The target was the fluoroacetyl-CoA-specific thioesterase-like domain-containing protein from Thermofilaceae, possibly just one domain of it: MSQGETFSRLYTVSREHIAKHVSLEGTGILSTPSMIAFMEEASRIFLDGKLPESQTTVGVHIDVYHVAPALLGSQVEIRGRVLRDTGKRVVLWLEAWCGETLIGYAVHERAVIDKKEYASRIISMIATKMGG

The starting design was a 76-residue minibinder: NNPPLTIDVERIPTKDGEILRFTFTLKGNNDEFSEDQLEILEDELKKKFPDAKSVTVERTHDKETNLTTLVIEIVQ

This is the structural model for those sequences.
């Protein structure tokens, strides 16, 4: 696959991304869970572009540091680099940037899965119940 | 990856068709049906039922019983 390859993706911090326990009315800062969600989505989308339609990736590990705030309405760039790619597992280095400020970084591992195989047990059980 | 599942099905008549509700119950909370995995399942179900008006997939976990419930509704 894509060892050594880099990618980036831009996100806007919106109201659903805000840490409510530290945010003031009419303002807010990016929550850690939302920063992680940006990192995972950017990784998944990049890897989907390298995989056949029948496959995708799911996250299996992330070791993340959230080191600075990003305000509501600001743009966060996720920058990624593939550290290791065995075909079944991909390890990524990820950084989150707001302008020139590093706001977070992570080592993230994703597993390659077959979409139909993953869903097949549930779909088979549904089909059996409907097959009357 | 292959947890024990039990399944209940309800067929709910509507004016223009029916709602099929599938309820899957399994013991535990560890890592089954993450949001990414639910999205994959929903997308694959939409492919399998392309004429459905909607397909939804929801996961809940009851701490008291330690049961995870996956509810799939197919509106036809």
């Amino acid at each position: 696959m894509s060892q050594g390859e880099t990618f980036s993706r831009l996100y806007t911090v919106s109201r659903e991304h805000i840490a409510k326990h530290v945010s003031l009315e009419g303002t807010g800062i990016l929550s850690t869970p939302s920063m992680i969600a940006f990192m995972e989505e950017a990784s998944r989308i990049f890897l989907d572009g390298k995989l056949p339609e029948s496959q995708t990736t799911v996250g299996v590990h992330i070791d993340v540091y959230h080191v600075a705030p990003a305000l509501l309405g600001s743009q966060v760039e996720i920058r990624g680099r593939v550290l290791r790619d065995t075909g079944k597992r991909v390890v990524l280095w990820l950084e989150a940037w707001c302008g020139e400020t590093l706001i977070g970084y992570a080592v993230h591992e994703r597993a390659v899965i077959d979409k139909k195989e993953y869903a097949s047990r549930i779909i088979s059980m549904i089909a059996t119940k409907m097959g009357g | 990856n292959n947890p024990p599942l039990t399944i209940d099905v309800e067929r709910i008549p509507t004016k223009d068709g029916e709602i099929l509700r599938f309820t899957f119950t399994l013991k535990g909370n560890n890592d089954e049906f993450s949001e990414d995995q639910l999205e994959i399942l929903e997308d694959e179900l939409k492919k399998k039922f392309p004429d459905a008006k909607s397909v939804t997939v929801e996961r809940t976990h009851d701490k008291e019983t330690n049961l995870t419930t996956l509810v799939i509704e197919i509106v036809q």

The starting site lay along the target's C-terminal helix, where Ala119, Ile122, Ile123, Met125, Ile126 and Met130 formed a hydrophobic strip between Lys115 and Lys129. The binder covered it with its β-sheet and first helix. All structures and binding outcomes here were computed, not measured.

With p.Phe22Tyr/p.Leu38Tyr, the complex was predicted to form less readily. Binder Phe22, on the second strand, had rested against target Ile126 and Met130, while Leu38, in the first helix, had no steady contact. A hydroxyl may have suited that greasy patch poorly, but the variant could not be placed reliably, and neither substitution was isolated.

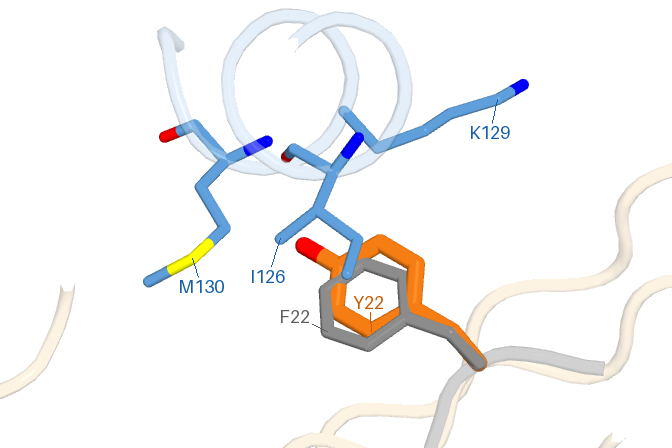
The p.Phe22Tyr substitution overlaid on the earlier pose near target Ile126, Lys129 and Met130, with the old side chain gray, the new one orange and target residues blue. These views use one predicted model apiece and draw its polar contacts as dashes; the text goes by what most predictions agree on, which may be fewer bonds.

The complex bearing p.Pro4Asp/p.Leu20Ile was likely looser than with the best design so far. Binder Pro4, in the N-terminal loop, had no lasting contact, and Leu20, on the second strand, had touched target Met130. The new pose was uncertain, leaving the effects of added charge and altered branching unresolved.

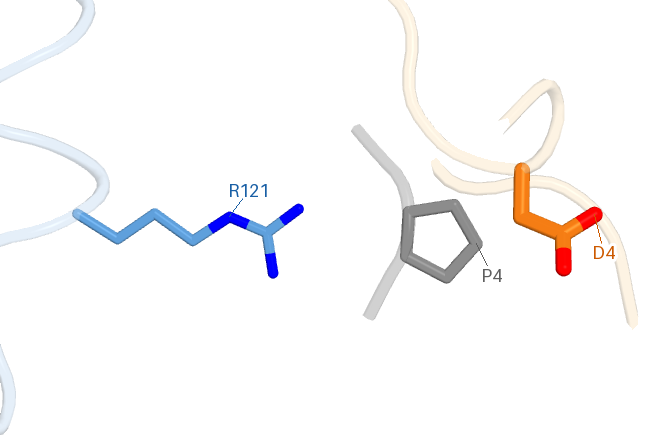
The p.Pro4Asp substitution overlaid on the earlier pose near target Arg121.

After p.Ile7Asn/p.Phe22Val, the modelled interface was plausibly as stable as before, so neither was kept. Binder Ile7, on the first strand, had lain against target Met125 and Lys129. Making it polar while shrinking Phe22 might have been expected to cost packing, and the poorly defined pose did not explain the tolerance.

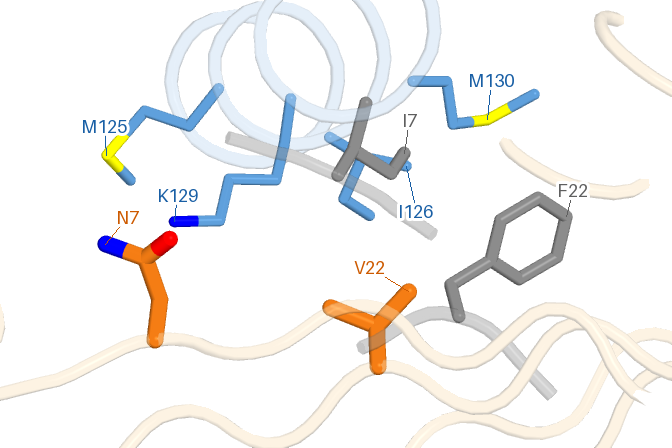
The p.Ile7Asn/p.Phe22Val substitutions with target Met125, Ile126, Lys129 and Met130.

The p.Phe22Leu variant lost predicted strength against the best design so far. Leucine might have covered target Ile126 and Met130 less fully than the ring, but no dependable pose emerged, and the smaller valine had been tolerated alongside Asn7.

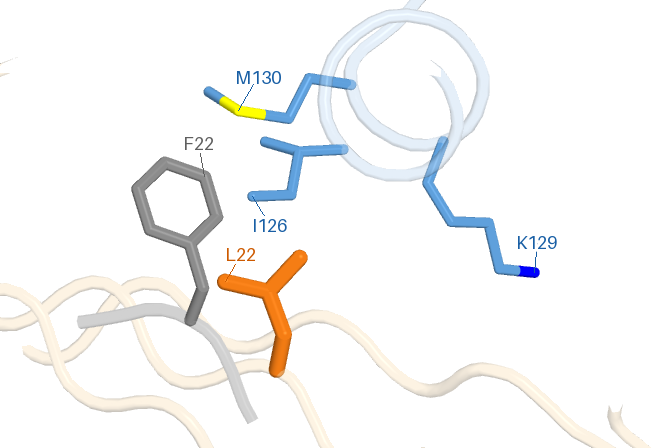
The p.Phe22Leu substitution with target Ile126, Lys129 and Met130.

The pair p.Pro4Glu/p.Ile40Met was predicted to be detrimental to binding. It again put an acid in the binder's N-terminal loop, and it replaced Ile40, which had met target Lys115 from the first helix, with a longer, flexible chain. The placement was too uncertain to implicate either.

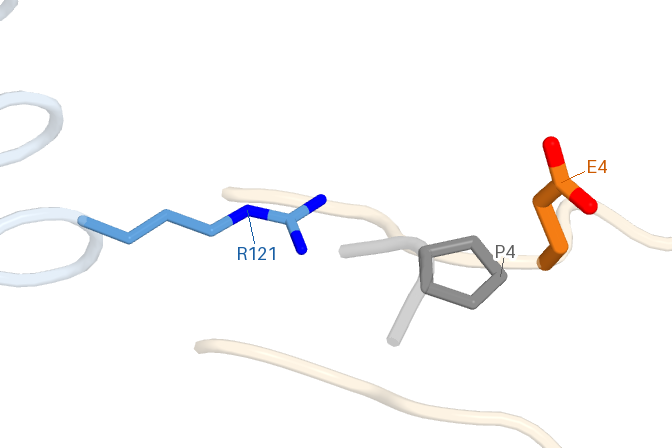
The p.Pro4Glu substitution overlaid on the earlier pose near target Arg121.

Upon p.Lys48Met, the complex was predicted to form less readily. Binder Lys48, in the first helix, had leaned on target Ile123. Methionine would seem a natural partner for isoleucine, but lysine offers both a hydrocarbon stem and a charged tip, and that tip may have mattered. The model could not settle this.

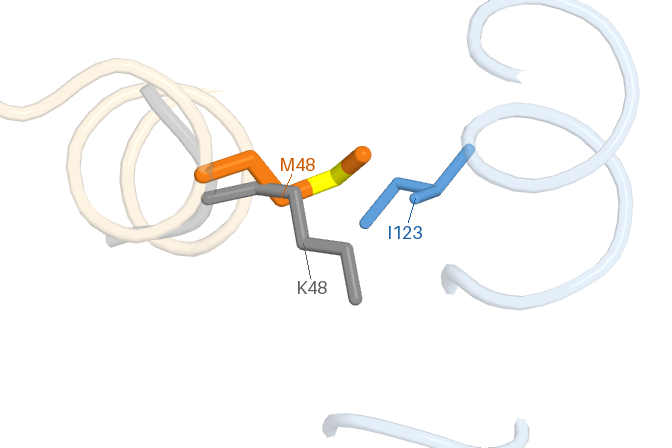
The p.Lys48Met substitution overlaid on the earlier pose near target Ile123.

The complex bearing p.Ile40Val was predicted to be tighter, and this became the best design so far. Binder Ile40 had touched only target Lys115, whereas valine also reached Ile113 and Tyr118. Losing a methylene may have let the helix settle closer.

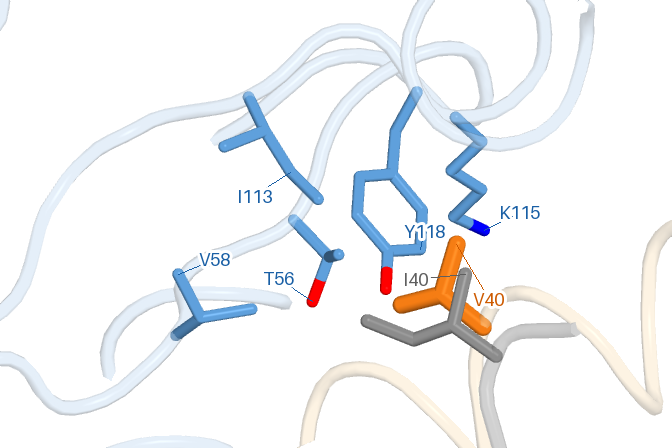
The p.Ile40Val substitution with target Thr56, Val58, Ile113, Lys115 and Tyr118.

After p.Phe22Leu/p.Ser34Thr, the computed interface was much less stable. Binder Ser34, in the loop before the first helix, had made no steady contact, and Phe22 again gave up its ring against target Ile126 and Met130. No trustworthy pose explained the size of the loss.

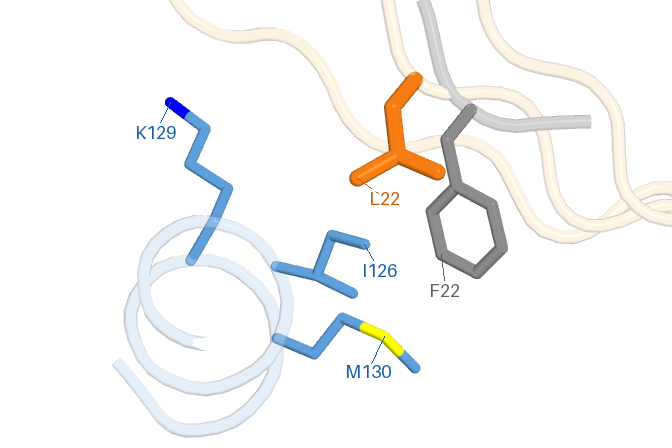
The p.Phe22Leu substitution with target Ile126, Lys129 and Met130.

The p.Phe24Ile variant lost a great deal of predicted strength. Binder Phe24, on the second strand, had spanned target Ile122, Met125 and Ile126. At this stage the design may have depended on that broad contact, although the variant's own placement was unclear.

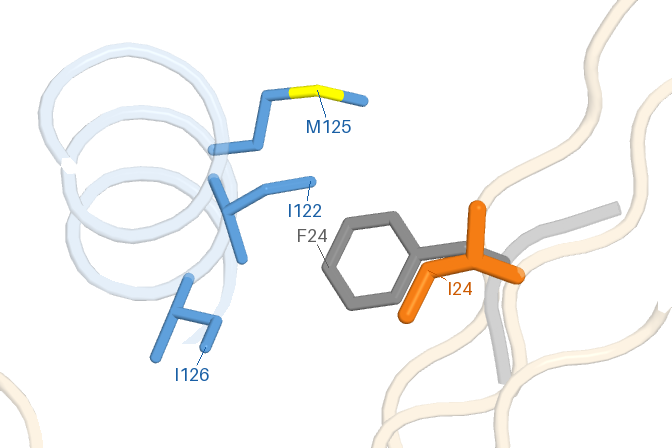
The p.Phe24Ile substitution overlaid on the earlier pose near target Ile122, Met125 and Ile126.

The pair p.Phe24Ile/p.Glu35Val was likely very detrimental to binding, by prediction. Binder Glu35, at the start of the first helix, had no regular partner on the target. Exchanging its charge for a small hydrophobe did not offset the loss of the ring, and the pose remained undefined.

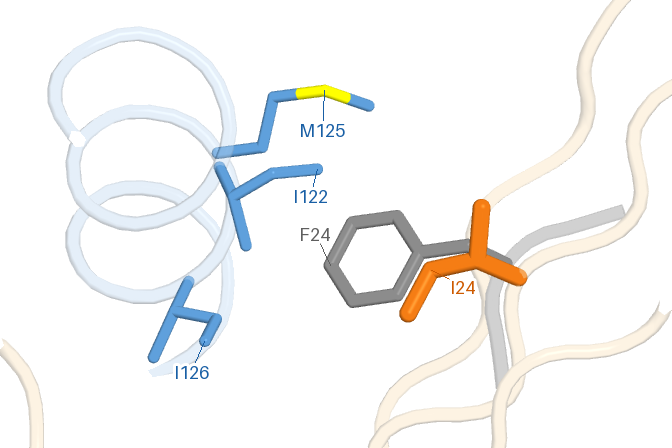
The p.Phe24Ile substitution overlaid on the earlier pose beside target Ile122, Met125 and Ile126.

Upon p.Glu35Val/p.Gln37Met, the complex was predicted to form more readily, and both were carried forward. Binder Val35 made no steady contact. In the same helix, Gln37 had touched target Val58 and Tyr118, whereas methionine lay against Lys115, Tyr118 and Ala119, a surface suited to a flexible nonpolar chain. The preceding binder loop also engaged: the Asp31 backbone hydrogen-bonded to target Arg44, Glu32 met Val58, and Phe33 met Tyr118. Met37 looked the likelier cause, but it was never tested alone.

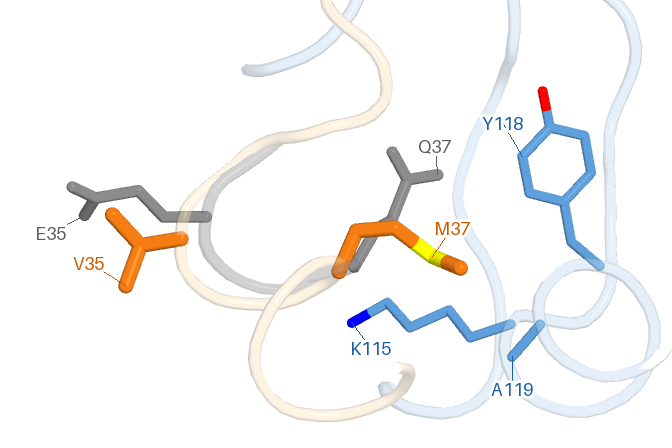
The p.Glu35Val/p.Gln37Met substitutions, with the old binder overlaid on the new pose, near target Lys115, Tyr118 and Ala119.

The complex bearing p.Phe24Ile/p.Ser34Thr was predicted to be tighter and became the best design so far. Binder Ile24 kept only target Ile126, giving up Ile122 and Met125, while Thr34 settled against target Arg44, which serine had merely grazed. Each substitution had earlier appeared in much poorer variants. Perhaps the newly engaged loop gave threonine's methyl a partner and made the ring dispensable, but their contributions could not be separated.

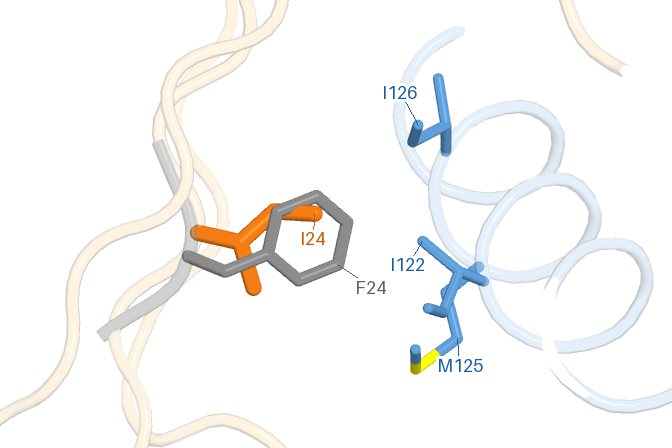
The p.Phe24Ile substitution with target Ile122, Met125 and Ile126.

After p.Phe22Leu on this background, the modelled interface was plausibly as stable as before, and Phe22 stayed. Leucine held target Ile126 but lost Met130, which binder Leu20 picked up, and binder Ile7 lost a backbone hydrogen bond to target Lys129. Compensation by Leu20, or the anchored loop, may explain why a previously costly substitution was now tolerated.

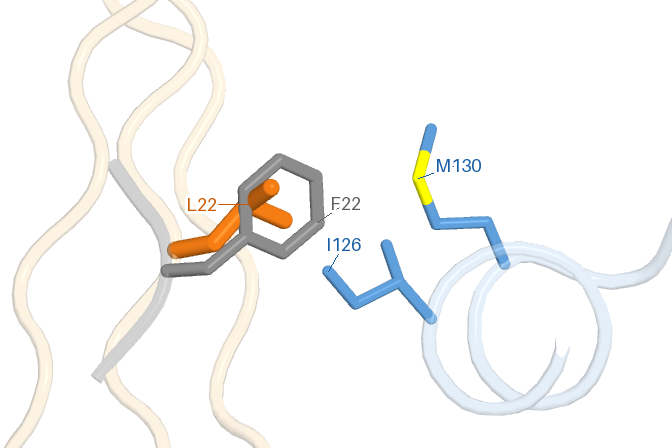
The p.Phe22Leu substitution with target Ile126 and Met130.

The p.Asp31Glu/p.Glu64Ala variant lost predicted strength. Binder Asp31 had formed salt bridges with target Arg44 and Arg110, despite sitting near target Glu40. Glutamate kept those bridges and pressed against target Glu40, Glu41 and Arg44, but the backbone hydrogen bond to Arg44 disappeared. In another binder loop, Ala64 gave up a faint contact with target Lys20. The longer acid may have displaced its loop, though alanine could have contributed.

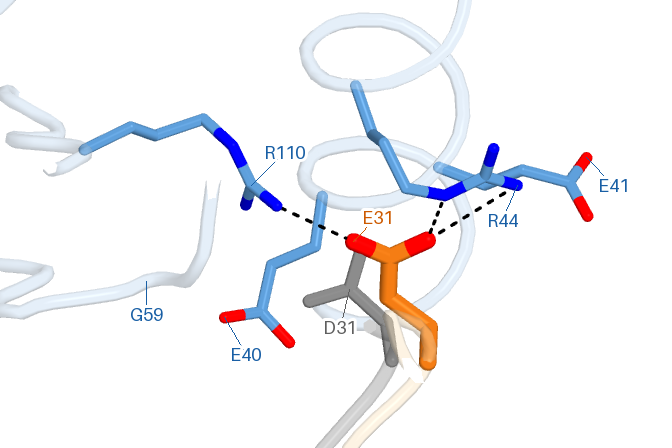
The p.Asp31Glu substitution with target Glu40, Glu41, Arg44 and Arg110.

The p.Asp31Tyr substitution was predicted to be strongly detrimental to binding. Tyrosine lay against target Ala37 and Glu40, but forfeited the salt bridges to Arg44 and Arg110 and the backbone hydrogen bond. Binder Asp36 also moved away from the like charge of target Glu53, to no evident benefit. Ring packing seemed a poor replacement for an acid between arginines.

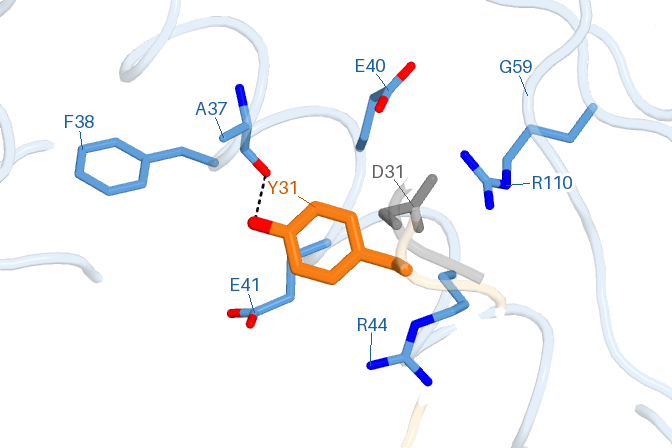
The p.Asp31Tyr substitution with target Ala37, Glu40, Arg44 and Arg110.

Upon p.Glu64Gln, the complex was predicted to form about as readily, and Glu64 was retained. The binder's glutamate had only brushed target Lys20, and glutamine brushed Lys20 and His21, so charge appeared to matter little at this edge. Binder Asp36 again drew away from target Glu53.

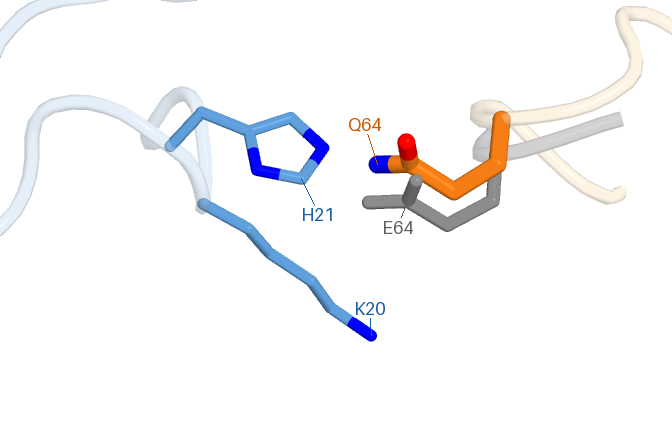
The p.Glu64Gln substitution with target Lys20 and His21.

The complex bearing p.Glu32Tyr was predicted to be far looser. Like the glutamate, tyrosine at this binder loop position touched target Val58 and Tyr118 and hydrogen-bonded to Tyr118. However, binder Asp31 lost its backbone bond to target Arg44, and binder Met37 lost target Ala119. The ring may have unseated its neighbors, or the missing charge may have mattered.

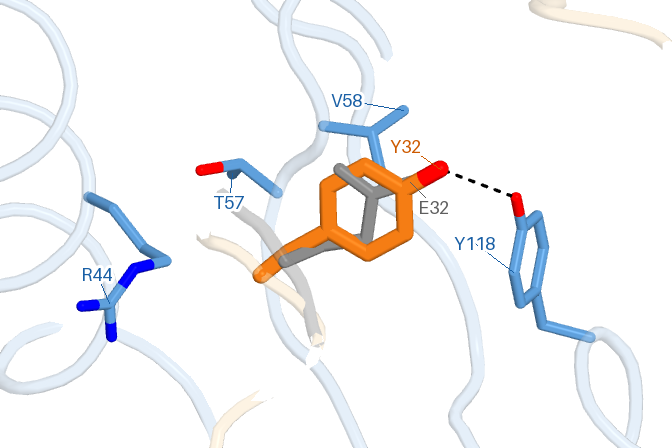
The p.Glu32Tyr substitution with target Arg44, Thr57, Val58 and Tyr118.

After p.Glu32Trp, the computed interface was much less stable. Tryptophan added target Ile113 to the Val58 and Tyr118 contacts, but lost the hydrogen bond to Tyr118, and binder Asp36 lost its salt bridge to target Lys115. New hydrogen bonds from binder Asn2 to target Tyr118 and from binder Asp31 to the target Glu41 backbone did not compensate, nor did binder Leu20 reaching target Met130. Together, the aromatic variants suggested that this position needed a slender acid.

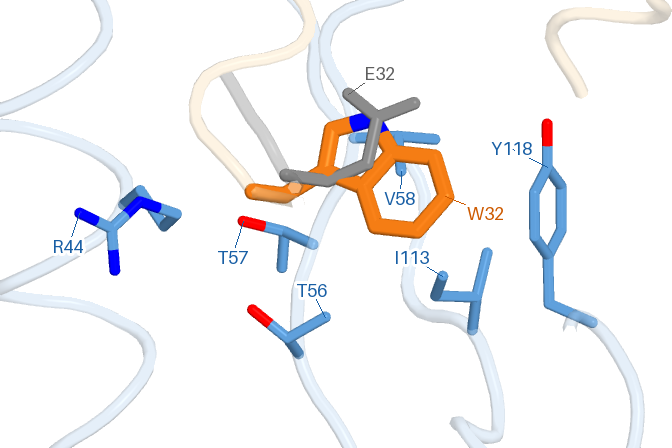
The p.Glu32Trp substitution with target Val58, Ile113 and Tyr118.

The p.Asp36Pro variant gained predicted strength and was kept. Binder Asp36, in the first turn of its helix, had paired with target Lys115 while sitting near target Glu53. Proline shed both interactions and only skimmed Lys115. Easing the repulsion had not been enough in earlier variants, so proline may also have helped by stiffening the start of the helix, where it is usually well tolerated.

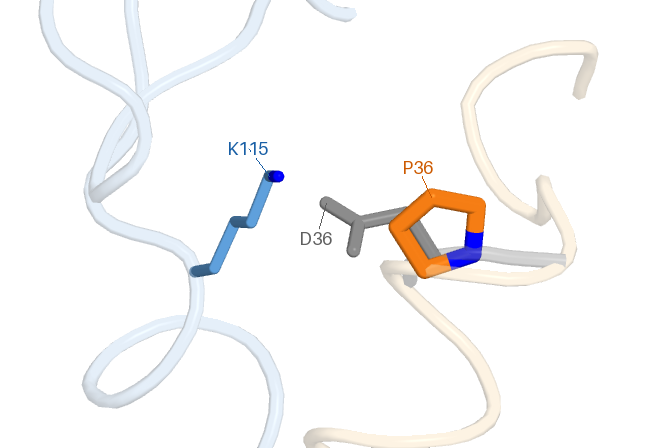
The p.Asp36Pro substitution with target Lys115.

That variant was the best overall, with a confidently modelled interface and far better predicted binding than the start. It carried p.Phe24Ile/p.Ser34Thr/p.Glu35Val/p.Asp36Pro/p.Gln37Met/p.Ile40Val.

Its sequence was: NNPPLTIDVERIPTKDGEILRFTITLKGNNDEFTVPMLEVLEDELKKKFPDAKSVTVERTHDKETNLTTLVIEIVQ

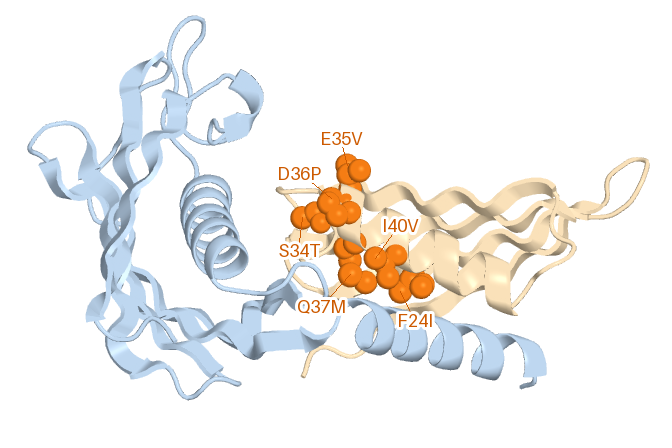
The whole final complex, with the target pale blue, the binder pale orange and side chains that differ from the start as orange spheres.

For this target, the predictions favored hydrophobic cover along the C-terminal helix, combined with a polar anchor beside it. Binder Ile7, Phe22 and Ile24 covered the stretch from target Met125 to Met130, while Leu41, Leu45 and the stem of Lys48 met target Ile123. Near target Lys115, the favored binder residues were a flexible nonpolar Met37, a compact Val40 and Pro36 at the start of the helix. The anchoring loop did best with a short acid at binder position 31 for target Arg44 and Arg110, and a glutamate at 32 for target Val58 and Tyr118. Binder Phe33 lay against target Tyr118 and Ile122, and Thr34 against target Arg44.

The predictions argued against aromatics at binder positions 31 and 32 and, on the starting design, methionine at 48. They also disfavored trimming the rings at 22 and 24 before the loop was anchored, since those substitutions were generally tolerated only afterward.